# Pairing a minibinder with a strand of ribosomal protein uL14

A tryptophan on a β-strand is the landmark of this site on the large ribosomal subunit protein uL14 from Pyrobaculum arsenaticum. Every structure and outcome here reflects a computed view of the interface, not a laboratory measurement.

Target sequence: MAKRGGKRTVGVPYRFHVTPGIFMNSLVPVADNSGAKLVRVIGVVGHYSKTVHRRIPGAGVGDMVVVVVKEGKPELRRQIFRGIVVRQRRPYRRPDGTWVAFEDNAVVIVTPEGDPKGSEIHGPVAMEATLRWPTIANLASIVV

Starting 89-residue minibinder: DEFTVGDIRFRLTSRRIRVNGRPWYVFDLTIIDLDDDDDDDDERFVIVMRASARPRDNARRLRRTLRRFARFMRNRRLRRALLRFIRRR

A model of the two together, with the target as the first chain:
């Protein structure tokens, strides 16, 4: 598998509707070397239209969530961060008709702007996350 | 690898990848209705899982994931074929 290398021109943000698989209070593993190991979802950062706040509060691959660190380095515990969902267990269907599922759920800890806190992402990353977040694409070793 | 159950053909391929020194499988499953010349009826699945050193663990987890996929399939004929395929494997 070739790496996702180099800088790429980011075009118009791609809006891809993924069936939500991660909900409020879900415990989700962290797939990076930020120091956080396990987080609880306490919010979902919406993709805004005027009706977005009426959606069921859930997240899928490529969504940004608000999380609190439950396990990890002592200096990170109980602190609140943003995360980008990079894998989800619940199957979702891509526009070409293909169903995709991962064995686990996973997030990467980021700033509100989407910049990773860690330098390395563990395990494969869903394509949907890399399409929305170039910073995730730069750190992903394998994109599926 | 291809397998047939009734009039339904299953094409299962796998790709082993290494991420951070740990192995993963990417399974690509296509389910083809042999009685229908229209390729639009095919179902395609991509399954991404950690590779275990124990082959029985890998098979068990793949079967569990395929059962999950069956619940989301719209084509009942293909769904039943998939469930029979899982039991035979």

The binder's fourth strand makes backbone hydrogen bonds with target Trp99, Ala101 and Glu103. Its first helix covers target Pro91, while binder Val19 and Trp24 rest against target Gly123 and Pro124. Each candidate is made from and compared with the current lead, initially this design. All changes are to binder residues.

## The paired strand and its neighbours

Problem: Does changing Asp39 to Pro and Ile47 to Val enhance predicted binding?

Solution: Yes, and this candidate becomes the current lead. Loop position 39 has no lasting target contact in either form, and strand position 47 only grazes target Ala101 before and after. Proline may stiffen the loop, but the contacts do not explain the gain.

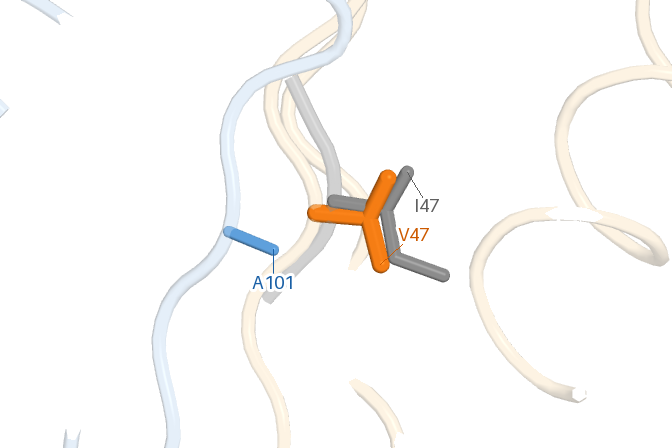
Ile47 to Val beside target Ala101, with the old side chain gray, the new one orange and the target blue. Only one of the repeated predictions is pictured each time, with dashes for its possible hydrogen bonds; the description keeps to bonds found in a majority of the models.

Problem: Might a candidate with Trp24 to Leu and Arg74 to Phe be expected to bind more poorly?

Solution: Yes, far poorer binding is expected, and the binder can no longer be placed reliably. Trp24, on the third strand, covers target Gly123 and Pro124, whereas loop residue Arg74 has no stable partner. Losing the broad ring is the likelier cause, though neither change is tested alone.

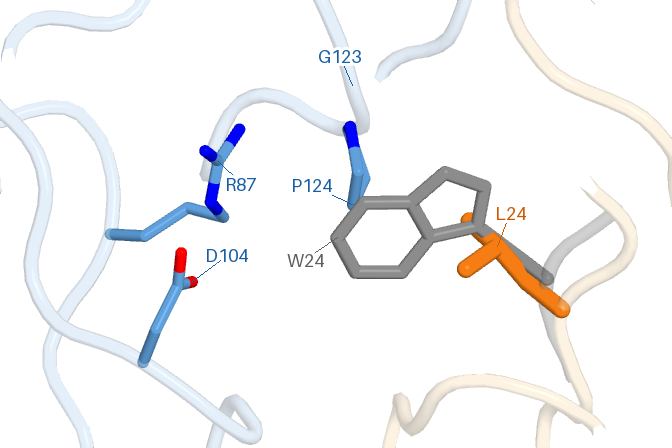
Trp24 to Leu near target Arg87, Gly123 and Pro124.

Problem: Where does Asp40 to Ile with Arg50 to Lys belong: stronger binder, weaker binder or no change?

Solution: Essentially no change is predicted, so the current lead stays. Loop position 40 remains unengaged. Strand position 50 holds target Glu103 through a backbone hydrogen bond, which lysine also supplies while keeping the positive charge.

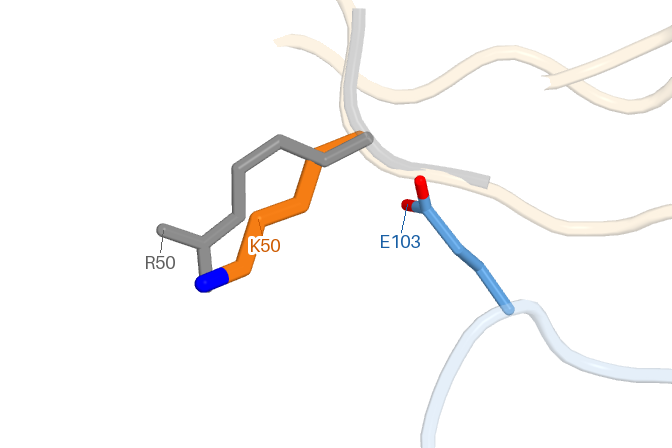
Arg50 to Lys beside target Glu103.

Problem: Does Glu43 to Gln with Phe45 to Trp improve binding, or is it a liability?

Solution: It is a predicted liability. On the fourth strand, Gln43 gives up the glutamate's hydrogen bond to target Trp99, while Trp45 reaches target Pro91 as well as Trp99. Binder Asn20 also loses hydrogen bonds to target Glu120 and Gly123, so the added packing may not repay the polar losses.

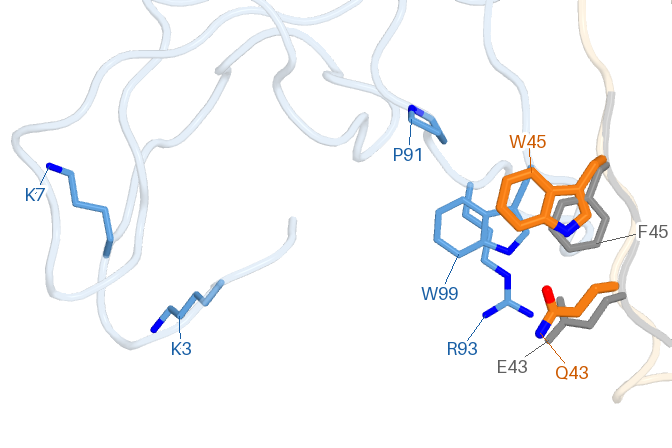
Glu43 to Gln and Phe45 to Trp near target Pro91, Arg93 and Trp99.

Problem: If Trp24 to Arg and Val48 to Ile were adopted, would they be worth keeping?

Solution: No, predicted binding declines sharply, leaving no trustworthy bound arrangement. In the current lead, strand residue Val48 nestles against target Phe102, Pro124 and Val144. Isoleucine might crowd them, but a second collapse on replacing Trp24 suggests that its ring matters.

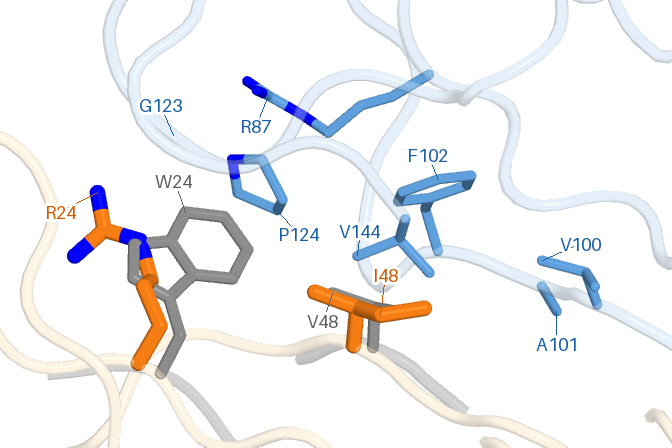
Trp24 to Arg and Val48 to Ile near target Phe102, Gly123, Pro124 and Val144.

Problem: Tighter or looser binding after Ser14 to Pro and Phe45 to Leu?

Solution: Tighter, by prediction, and both changes join the current lead. Position 14, on the second strand, makes no persistent target contact either way. Leu45 keeps the packing against target Trp99 and adds Val100. A smaller nonpolar side chain may fit more easily, although the proline could also contribute.

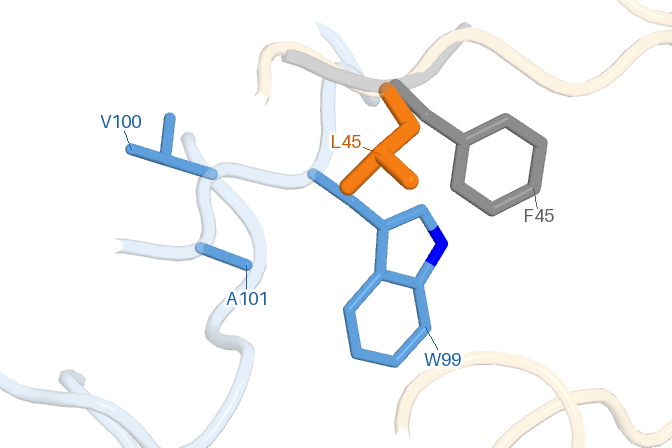
Phe45 to Leu beside target Trp99, Val100 and Ala101.

Problem: Does Glu43 to Tyr with Leu45 to Thr enhance binding?

Solution: No, computed binding is about the same, and the current lead stands. Tyr43 replaces the hydrogen bond to target Trp99 with packing, while Thr45 keeps Trp99 but loses Val100. Either the lost contacts are dispensable or new ones offset them.

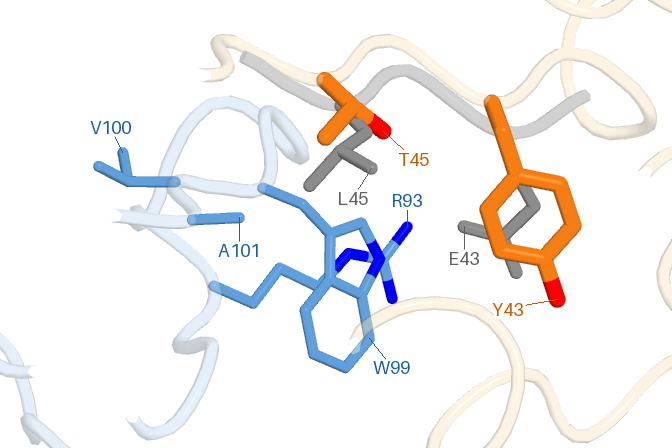
Glu43 to Tyr and Leu45 to Thr near target Arg93, Trp99 and Val100.

## The patches around target Pro91 and Pro124

Problem: Might Val19 to Ile with Phe72 to Tyr be expected to weaken binding?

Solution: Yes, poorer binding is expected. On the second strand, Ile19 meets target Gly123, Pro124 and Ile142, just as valine does. On the helix, Tyr72 retains target Arg90, Pro91 and Trp99 and adds a hydrogen bond to Arg90. Both side chains grow, so crowding is possible, but the contacts reveal no clear cause.

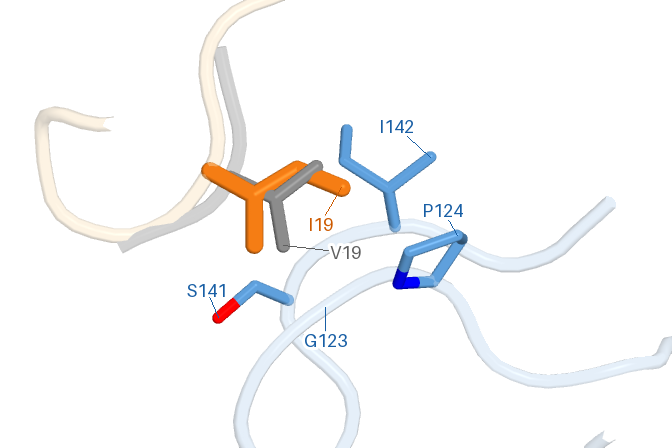
Val19 to Ile near target Gly123, Pro124 and Ile142.

Problem: Stronger binder, weaker binder or no change: which describes Val48 to Trp with Arg68 to Glu?

Solution: A weaker binder is predicted. Trp48 keeps valine's backbone bonds and packing partners, but nearby binder Arg50 loses its bond to target Glu103, perhaps because of the bulk. On the helix, Glu68 removes a positive charge beside target Arg89, yet surrenders most of the packing against Arg89 and Pro91.

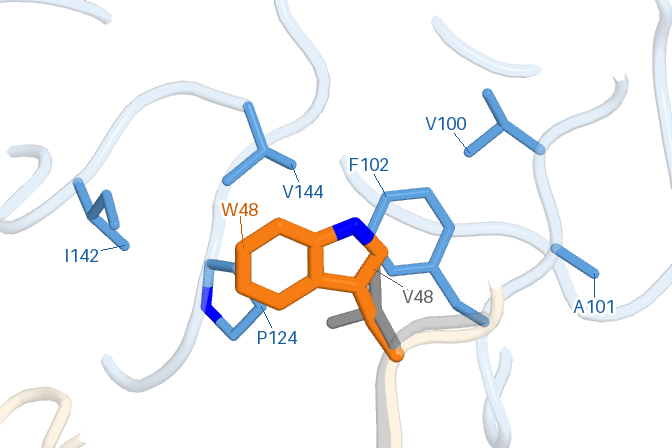
Val48 to Trp among target Phe102, Pro124 and Val144.

Problem: Is Asp42 to Asn with Phe72 to Val an improvement or a liability?

Solution: It improves modelled binding, and this candidate becomes the current lead. Loop position 42 has no regular target partner before or after. Val72 lets go of target Arg90 but still covers Pro91 and Trp99. A compact nonpolar group seems sufficient there, though the contacts leave the gain unexplained.

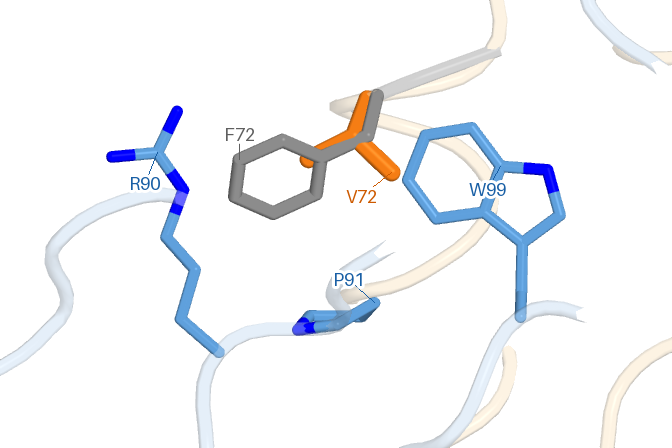
Phe72 to Val near target Arg90, Pro91 and Trp99, with the old binder laid onto the new pose.

## Along the strand and out to the loops

Problem: Would Arg18 to Tyr and Arg44 to His be worth keeping?

Solution: No, predicted binding declines slightly. Position 18, on the second strand, only brushes target Ile142 in either form. His44 preserves the backbone pairing with target Trp99 and the packing against Thr98, and adds a hydrogen bond to Thr98. These contacts do not account for the dip.

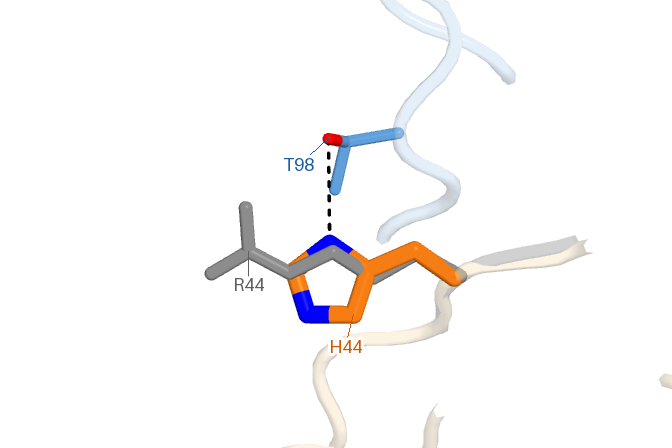
Arg44 to His beside target Thr98.

Problem: Tighter or looser binding after Asp36 to Tyr and Met49 to Tyr?

Solution: Much looser, by prediction. Loop position 36 stays unengaged, and Tyr49 lies against target Glu103 as methionine does. However, binder Val48 loses target Pro124, binder Phe69 loses Pro91, and binder Asn20 loses its bond to Ser141. A rigid ring on the paired strand may shift the whole binder, though the loop change cannot be excluded.

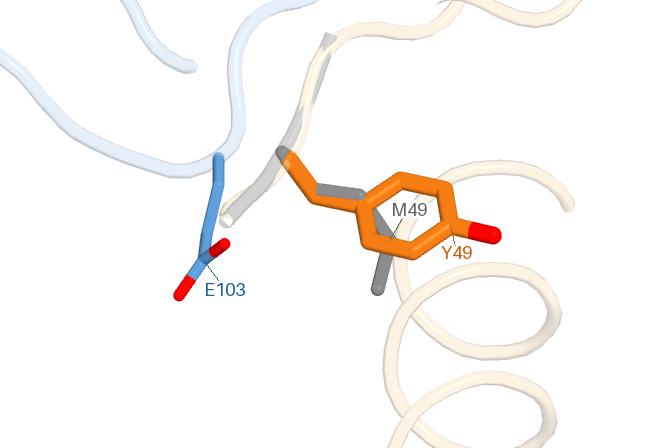
Met49 to Tyr beside target Glu103.

Problem: Does Leu45 to Met with Phe69 to Met enhance binding?

Solution: No, it reduces computed binding. Met45 keeps target Trp99 but loses Val100, while Met69 on the helix adds Val100 and Ala101 to its partners Pro91 and Trp99. Two flexible side chains may cost more to hold in place than their reach repays.

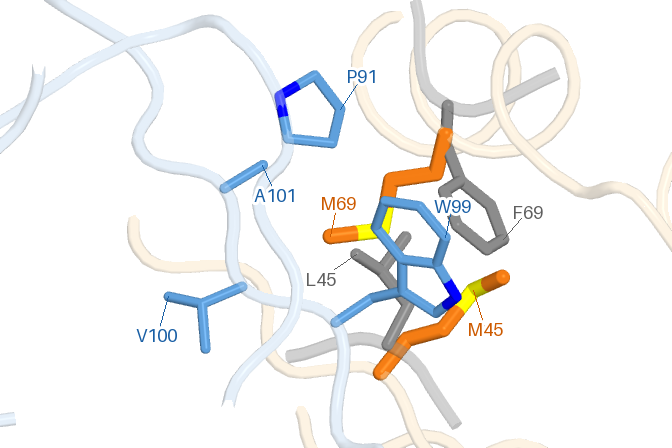
Leu45 to Met and Phe69 to Met near target Pro91, Trp99, Val100 and Ala101.

Problem: Might a candidate with Asn20 to Val and Asp41 to Tyr bind more poorly?

Solution: Yes, poorer binding is expected. Loop residue Asn20 forms hydrogen bonds with target Ser141 and the Gly123 backbone. Valine's side chain cannot, and leans on target His122 instead. Loop position 41 has no lasting contact either way, making the lost bonds the likelier cause.

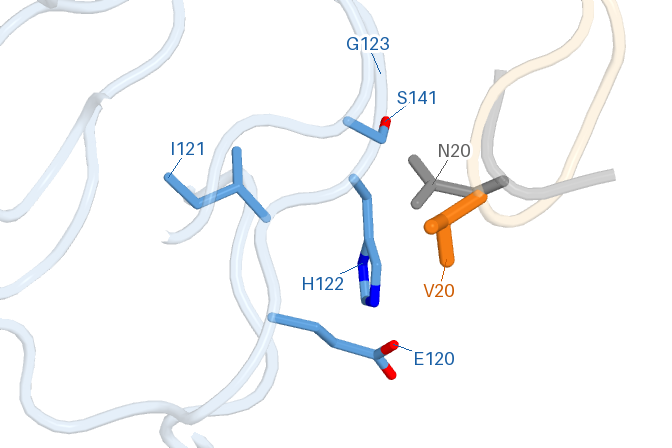
Asn20 to Val near target His122, Gly123 and Ser141.

## The whole interface

The best design carries Ser14 to Pro, Asp39 to Pro, Asp42 to Asn, Phe45 to Leu, Ile47 to Val and Phe72 to Val. It is predicted to bind far better than the start, with a confidently modelled interface.

Final sequence: DEFTVGDIRFRLTPRRIRVNGRPWYVFDLTIIDLDDDDPDDNERLVVVMRASARPRDNARRLRRTLRRFARVMRNRRLRRALLRFIRRR

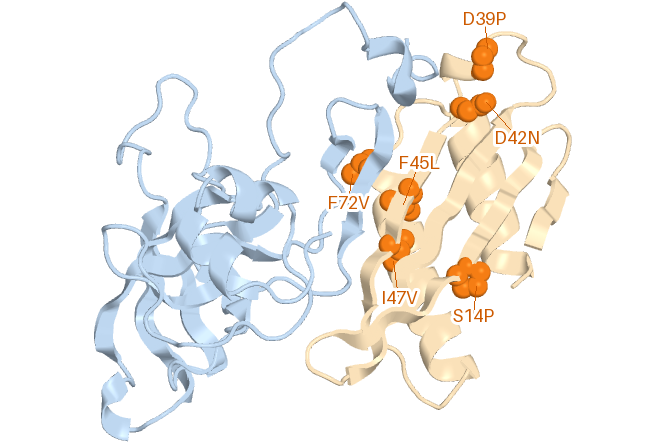
The final complex, with the target pale blue, the binder pale orange and side chains that differ from the start as orange spheres.

The predictions favor a binder strand whose backbone at positions 44, 46 and 48 pairs with target Trp99, Ala101 and Glu103. Because changes come in pairs, the side-chain preferences are inferences. Around target Gly123 and Pro124, they point to a broad aromatic ring at binder position 24, compact valines at 19 and 48, and a hydrogen-bonding side chain at 20. Around target Pro91 and Trp99, they point to a modestly sized residue such as leucine at 45, phenylalanine at 69 and a small nonpolar residue at 72. The predictions discourage replacing Trp24, putting bulky rings at 45, 48 or 49, and trading Arg68's packing for an opposite charge.